# Substitutions in a minibinder against a Pam3 gp18 domain protein

A single arginine stands beside a patch of hydrophobic strand residues at the binding site on the target, a cyanophage baseplate Pam3 plug gp18 domain-containing protein from Alcaligenaceae. All structures and effects described here are computational predictions, and none has been tested by experiment.

Target sequence: MIEITLKAGSANAHQRFTQRLGDNLLEFRVNYLAYQEVPLWVLDIYRDGAPVALGLGLNSGAVMTEGYNLPDDIGRLIFVGAEATLDNLGKDNHLVWLPA

Starting minibinder, 93 residues: MSLRARELADEIYDLLESQEDAEVEMEVDEKNNSVTYDIIGDVDKEKLAKQVKKILDDDGLDYRFFKNKEEPGYTSEVIVVGNLILFINITIN

Each round is built on and compared with the baseline, the best design up to that point. Substitutions always refer to the binder.

## Round 1: N32G, N83M and F87H

Binder loop residues N32 and N83 both form backbone hydrogen bonds with target R76, to which N83 makes a further hydrogen bond. Binder F87, on a strand, rests against target V63. With N32G, N83M and F87H, predicted affinity falls sharply, and the starting design remains the baseline.

The backbone bonds survive and M83 reaches target P99 and A100, but the additional bond to R76 is lost and H87 only grazes V63. Replacing phenylalanine with a smaller, polar ring may weaken hydrophobic packing, although the three effects cannot be separated.

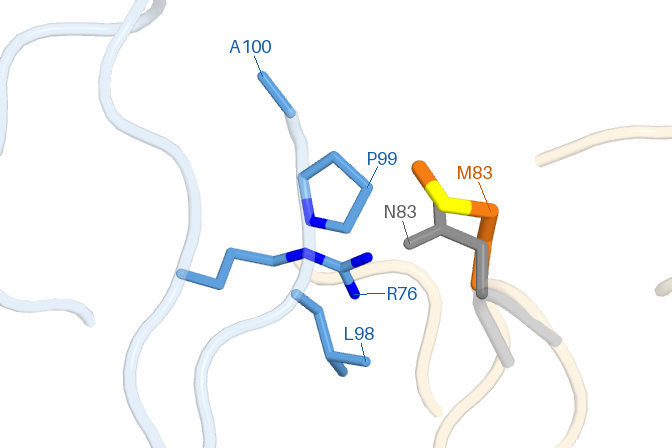
N83M near target R76, L98, P99 and A100, with the old side chain in gray, the new one in orange and target residues in blue. Dashes in these pictures mark polar contacts in a single prediction; a bond that most other predictions lack is treated as absent in the text.

## Round 2: R64L, V78S and N83D

These substitutions replace binder R64, a strand residue that lies against target M1 and forms a salt bridge with E3; binder V78, which touches target V80 from another strand; and binder N83, bonded to target R76. Predicted binding is much weaker, and the set is dropped.

The complex cannot be modelled with confidence, so there are no reliable new contacts to explain the loss.

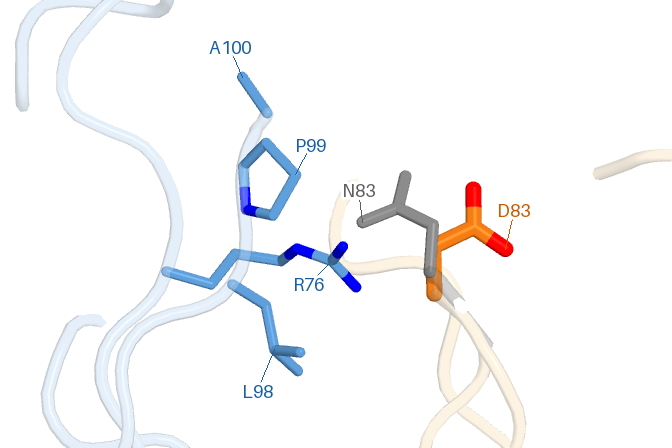
N83D with target R76, L98, P99 and A100.

## Round 3: N33G

Binder N33 sits on a strand and only brushes target R76. N33G leaves predicted affinity about the same and is not adopted.

Glycine stays at the fringe of R76. Binder N83 loses its additional hydrogen bond to that arginine, which suggests that this bond contributes little.

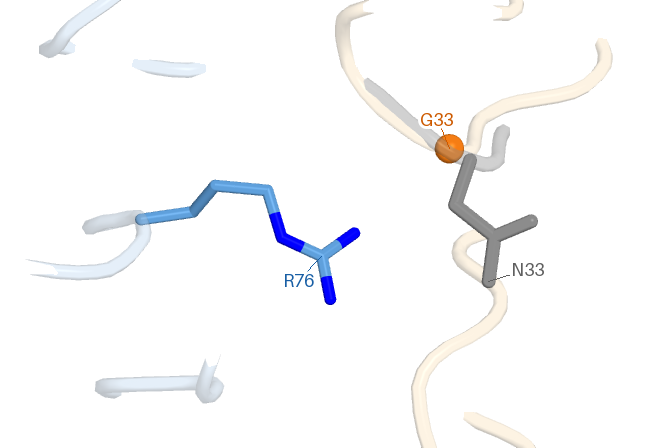
N33G beside target R76.

## Round 4: N32D, R64E and V80A

N32D alters a binder residue whose backbone bonds to target R76, and R64E reverses the charge facing target E3. V80A shortens a binder strand residue that contacts target M1 and L98. The combination is expected to hurt binding, so the baseline stands.

D32 keeps its backbone bond but lies near the like charge of target E66. E64 retains M1 without the salt bridge, and A80 no longer reaches L98. Charge repulsion and thinner hydrophobic packing are both plausible causes.

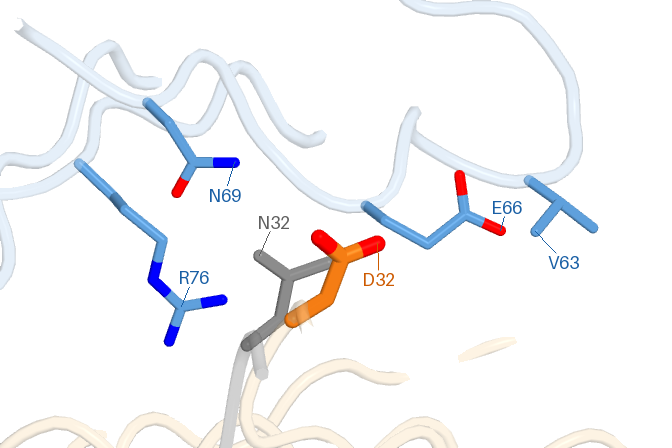
N32D with target V63, E66, N69 and R76.

## Round 5: V78T and V80I

Two valines on one binder strand are replaced, V78 by threonine and V80 by isoleucine. The first touches target V80, and the second target M1 and L98. Predicted affinity rises, and the pair enters the baseline.

T78, similar in shape to valine, preserves its contact. I80 adds target I78 and V96, while binder I85 gains target I78 and binder F87 gains target G61 and A62. Binder F66 gives up target M1 and V96. Fuller coverage of the hydrophobic patch by isoleucine is a reasonable explanation, though neither substitution is tested alone.

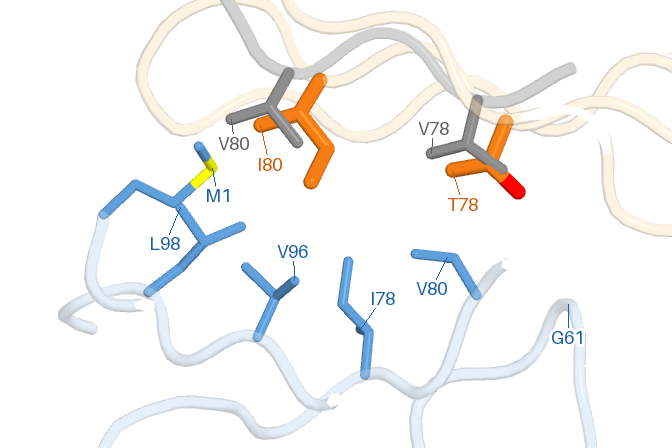
V80I and V78T with target M1, G61, I78, V80, V96 and L98.

## Round 6: F66Y, N68T and I80F

In one binder loop, F66 contacts target V80 and H94, while N68 touches target S60 and bonds to the backbone of G81. Binder I80 covers target M1, I78, V96 and L98. F66Y, N68T and I80F together make predicted binding far weaker and are discarded.

Y66 hydrogen bonds to target E3, T68 makes a backbone bond with target A82, and F80 trades target I78 for V80. Elsewhere, binder N83 loses its backbone bond to target R76, and binder N32 and F87 lose contacts with the target loop holding G61 and V63. The bulkier residues may seat the binder less well despite the new bonds.

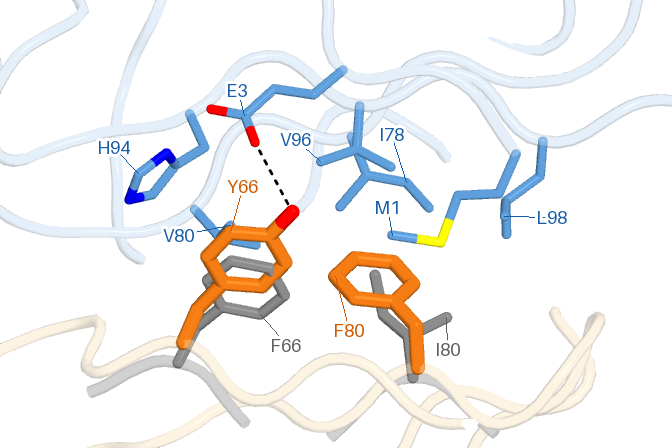
I80F and F66Y with target M1, E3, I78, V80, H94, V96 and L98.

## Round 7: K69N

K69N removes the charge from a binder strand residue that has no consistent target contact in this baseline. Predicted affinity is essentially unchanged, and lysine stays.

Asparagine also fails to engage the target, which fits the neutral result.

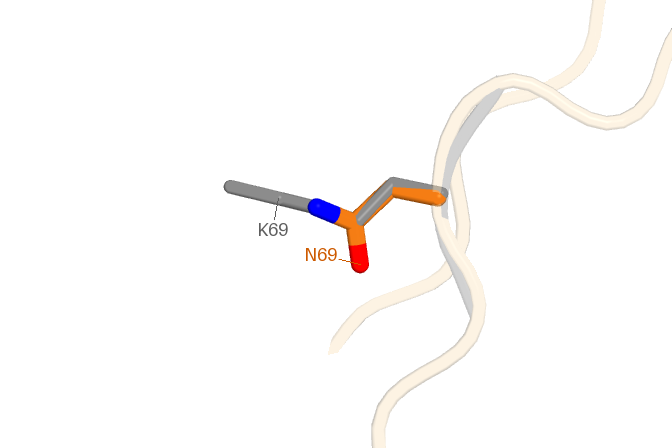
K69N, with no target residue near enough to be drawn.

## Round 8: P72D, T78A and I80V

P72D changes a binder loop residue with no lasting target contact. T78A and I80V shorten the binder side chains that touch target V80 and the M1, I78, V96 and L98 patch, respectively. A large fall in predicted affinity follows, and the baseline is kept.

The new aspartate finds no partner, A78 scarcely reaches target V80, and the restored valine loses target I78 and V96. Binder K69 gains a salt bridge with target E83, but this apparently cannot make up for the reduced packing or any effect of removing the proline.

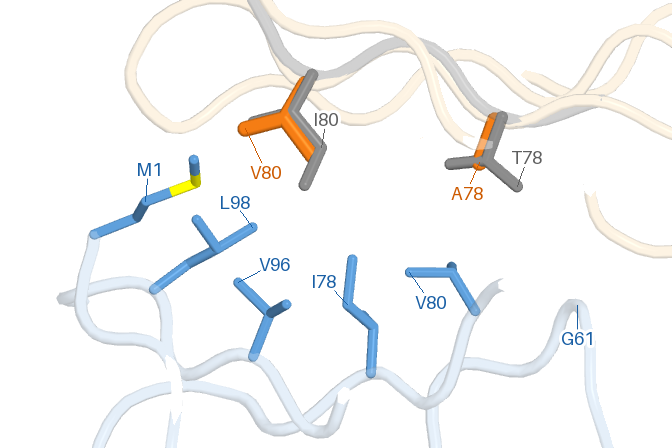
I80V and T78A with target M1, G61, I78, V80, V96 and L98.

## Round 9: E71K

Binder E71, on a strand, makes no persistent contact with the target. Reversing its charge with E71K has no appreciable effect on predicted binding and is not carried forward.

The lysine forms no stable interaction either, so charge here seems unimportant in this baseline.

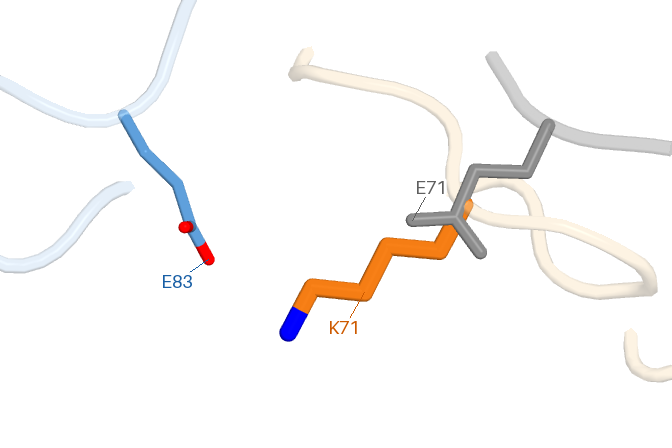
E71K and target E83.

## Round 10: F66V

F66V removes the binder loop ring that lies against target V80 and H94. Predicted affinity falls steeply, and phenylalanine is retained.

V66 touches target V80 but not H94. Because the substitution is made alone, the loss belongs to this position. A short, branched side chain probably cannot cover the surface that the flat ring spans.

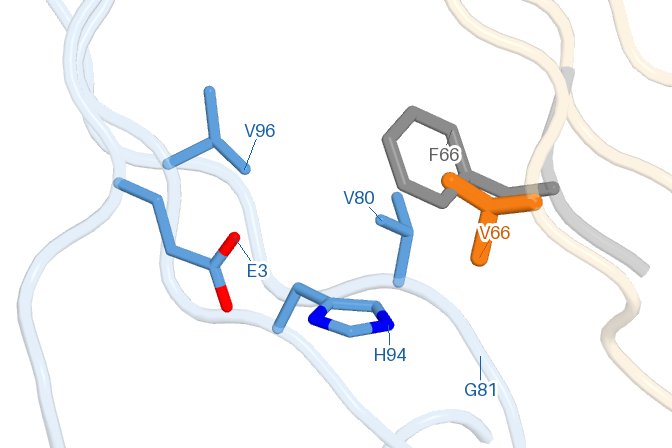
F66V with target E3, V80, G81, H94 and V96.

## Round 11: R64L and I85D

Binder R64 contacts target M1 and pairs with E3, while binder I85, on a strand, rests on target I78 and L98. R64L with I85D is expected to hurt binding severely, and the baseline does not change.

The binder shifts on the target. L64 meets target M1, I2 and V96, and D85 exchanges its hydrophobic contacts for a salt bridge with target R76. Binder N32 loses its hold on target V63 and R76. A carboxylate may be poorly tolerated beside the hydrophobic patch even with an arginine to pair with.

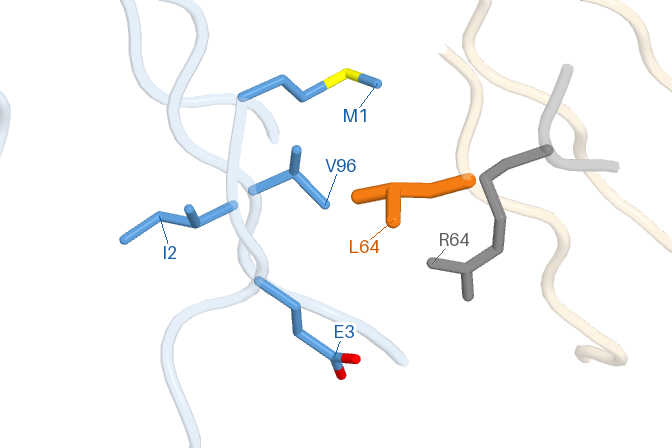
R64L with target M1, I2, E3 and V96.

## Round 12: R64L

R64L is now made alone, again replacing the binder arginine that touches target M1 and bridges to E3. Predicted binding is stronger, and this design becomes the baseline.

L64 keeps M1 without the salt bridge, and binder K31 gains a hydrogen bond to the backbone of target Y68. The salt bridge is evidently dispensable, although the local contacts do not explain the gain. The comparison also points to I85D as the damaging substitution in round 11.

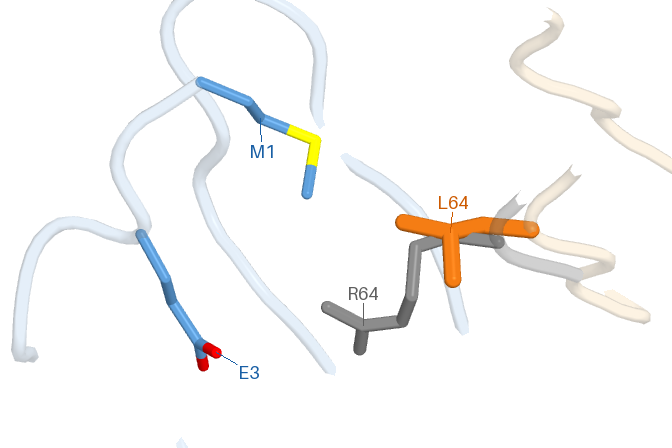
R64L with target M1 and E3.

## Round 13: L64F, N68P and I80L

Binder L64 touches target M1, binder N68 touches target S60 and bonds to the G81 backbone, and binder I80 now contacts target I78 and L98. With L64F, N68P and I80L, predicted affinity rises, and all three join the baseline.

The new residues themselves touch little: F64 has no regular partner, P68 skims target G81 and A82, and L80 keeps only target L98. Elsewhere, binder K31 bonds to the backbone of target L70, binder N32 leans on target R76, and binder F66 gains target M1 while leaving H94. The benefit may be indirect, perhaps through proline restraining the loop, but no single substitution can be credited.

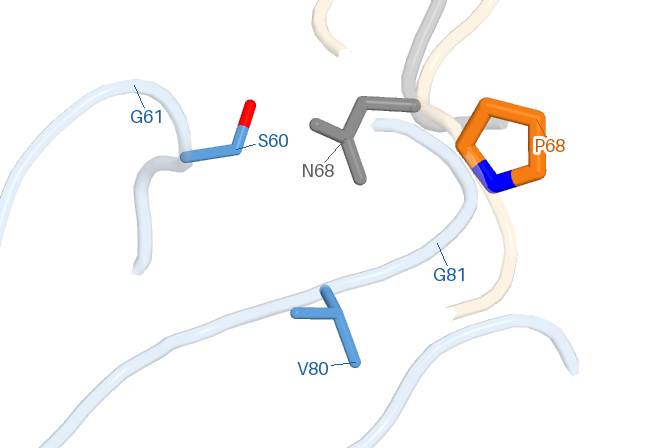
N68P with target S60, G61, V80 and G81.

## Round 14: F66Y

Binder F66 now lies among target M1, I78, V80 and V96, and F66Y adds a hydroxyl to its ring. Predicted binding is far weaker, so phenylalanine stays.

Y66 keeps only target V80 and V96, and neighboring binder K67 loses its packing against target G81 and its bond to the D92 backbone. The hydroxyl probably fits poorly in these nonpolar surroundings. Together with F66V, this suggests a need for both the size and the nonpolar character of phenylalanine.

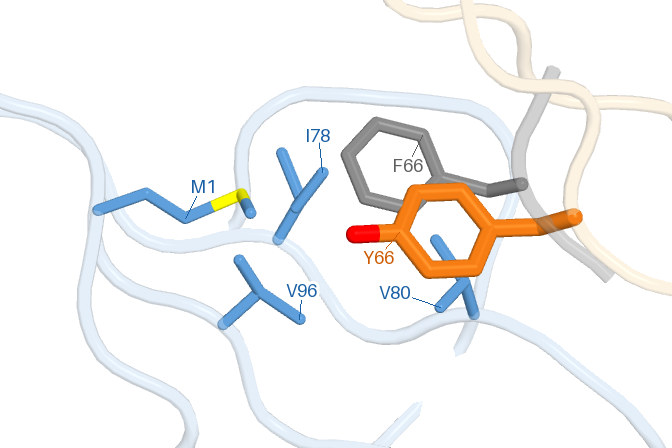
F66Y with target M1, I78, V80 and V96.

## Round 15: S76T

S76T adds a methyl group to a binder strand residue in glancing contact with target S60 and G61. Predicted affinity holds level, and the substitution is not kept.

T76 sits more closely against S60. A hydrogen bond to the target G61 backbone is lost from binder N89 and gained by binder T36, changes that may offset each other.

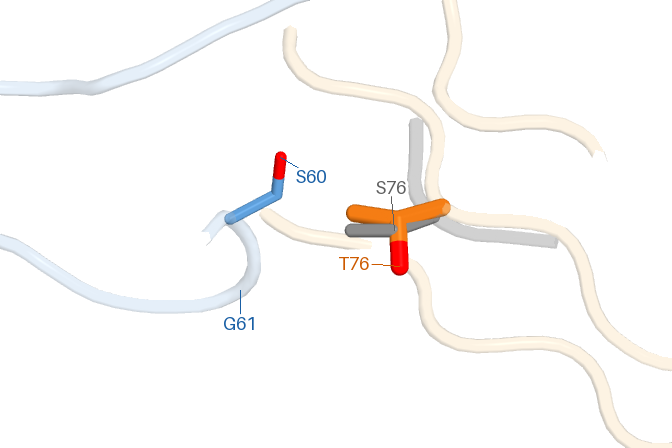
S76T with target S60 and G61.

## Round 16: K67R, E71R and F87T

Binder K67 lies against target G81, pairs with it backbone to backbone, and bonds to the backbone of target D92. Binder E71 is near the like charge of target E83, and binder F87 spans target G61, A62, V63 and I78. K67R, E71R and F87T lower predicted affinity greatly and are rejected.

R67 forms a salt bridge with target D92 but leaves G81, and R71 forms one with target E83. T87 retains only a faint contact with target G61. The new ion pairs appear to be a poor exchange for the ring and the backbone bonds, although their separate shares are unknown.

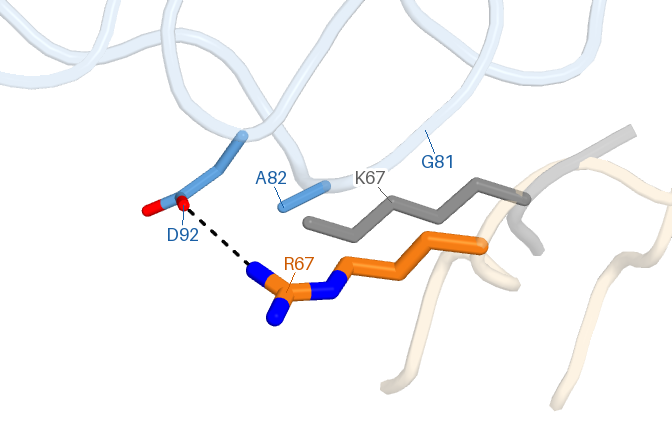
K67R with target G81, A82 and D92.

## Round 17: S34K, F65V and K69N

Three binder strand residues change: S34 just reaches target V63, F65 has no settled contact, and K69 now forms a salt bridge with target E83. S34K, F65V and K69N are expected to hurt binding badly, leaving the baseline in place.

The binder moves on the target. K34 remains marginal, V65 stays out of contact, and binder N69 meets target G81 and A82 instead of E83. K69N was neutral in round 7, when there was no salt bridge to lose. Either that bridge matters now or the other substitutions unsettle the binder's strands.

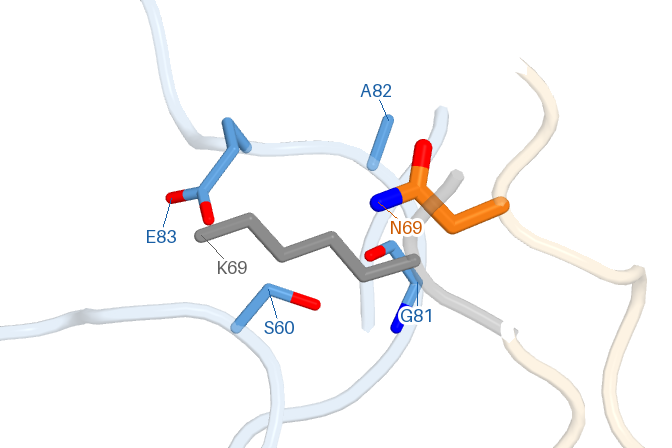
K69N with target S60, G81, A82 and E83.

## Round 18: K67Y

K67Y replaces the binder lysine that contacts target G81 and bonds to the backbones of G81 and D92. Predicted affinity falls, and lysine is retained.

Y67 preserves the backbone pairing with G81 but loses the packing there and the bond to D92. The slender lysine, with its terminal amine, seems to suit this spot in a way that a rigid ring does not.

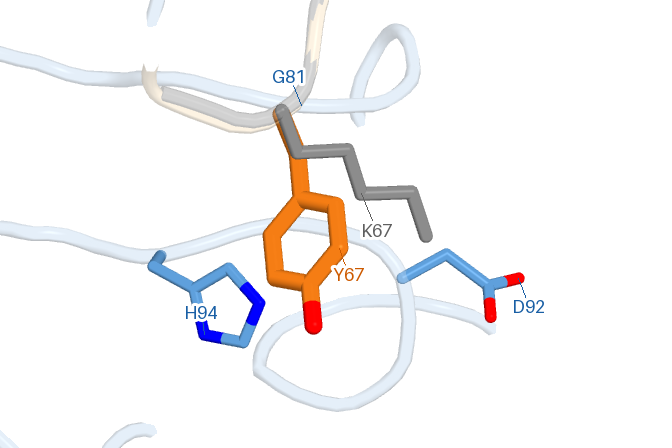
K67Y with target G81, D92 and H94.

## Round 19: L80F, N83D and N89H

Binder L80 touches target L98, binder N83 bonds to target R76, and binder strand residue N89 bonds to the backbone of target G61. Predicted binding is weaker with L80F, N83D and N89H, and the set is not adopted.

F80 spreads across target M1, I78, V80, V96 and L98, D83 forms a salt bridge with R76, and H89 keeps the G61 bond. However, binder F66 loses target I78, binder N32 no longer lies against target R76, and binder K31 loses its bond to target L70. As in round 6, a ring at binder position 80 may gain contacts at the expense of others.

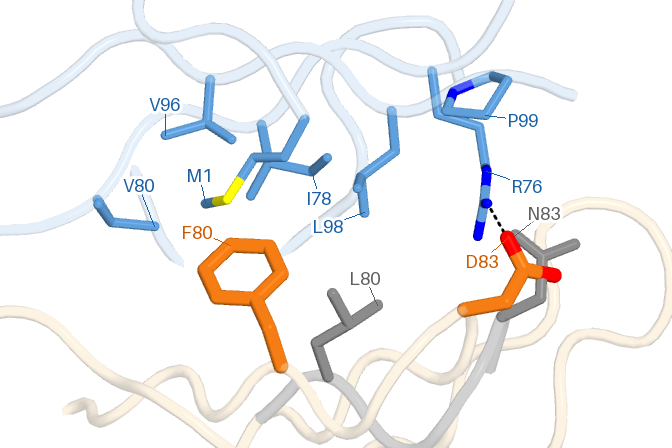
L80F and N83D with target M1, R76, I78, V80, V96, L98 and P99.

## The final design

The best design is the baseline from round 13, which differs from the start by R64F, N68P, V78T and V80L. Its predicted binding is far stronger than that of the starting design, and its interface is modelled with confidence.

Final sequence: MSLRARELADEIYDLLESQEDAEVEMEVDEKNNSVTYDIIGDVDKEKLAKQVKKILDDDGLDYFFFKPKEEPGYTSETILVGNLILFINITIN

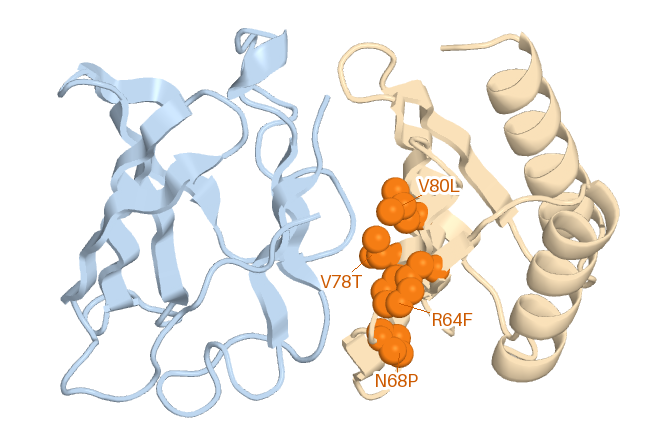
The final complex, with the target in pale blue, the binder in pale orange and side chains that differ from the start as orange spheres.

## What the predictions favor at this site

The predictions favor nonpolar coverage of target M1, I78, V80, V96 and L98. The clearest preferences are phenylalanine at binder position 66, over valine or tyrosine, and isoleucine at 85, over aspartate. Evidence from combined substitutions also supports leucine or isoleucine at 80, a side chain of threonine or valine size at 78, and phenylalanine at 87 against target G61 to V63. At binder position 64, leucine is preferred to arginine, and phenylalanine is accommodated.

Polar contacts border this patch. Binder N32 and N83 make backbone bonds with target R76, binder K31 reaches target L70 and D72, and binder K69 pairs with target E83. Lysine is favored at binder position 67, where it engages target G81 and D92.

The predictions argue against shrinking the central hydrophobic side chains, introducing polar groups at binder positions 66, 85 or 87, and placing an aromatic ring at 67 or, less certainly, at 80. New salt bridges repeatedly accompany weaker predicted binding when existing packing or backbone bonds are lost with them.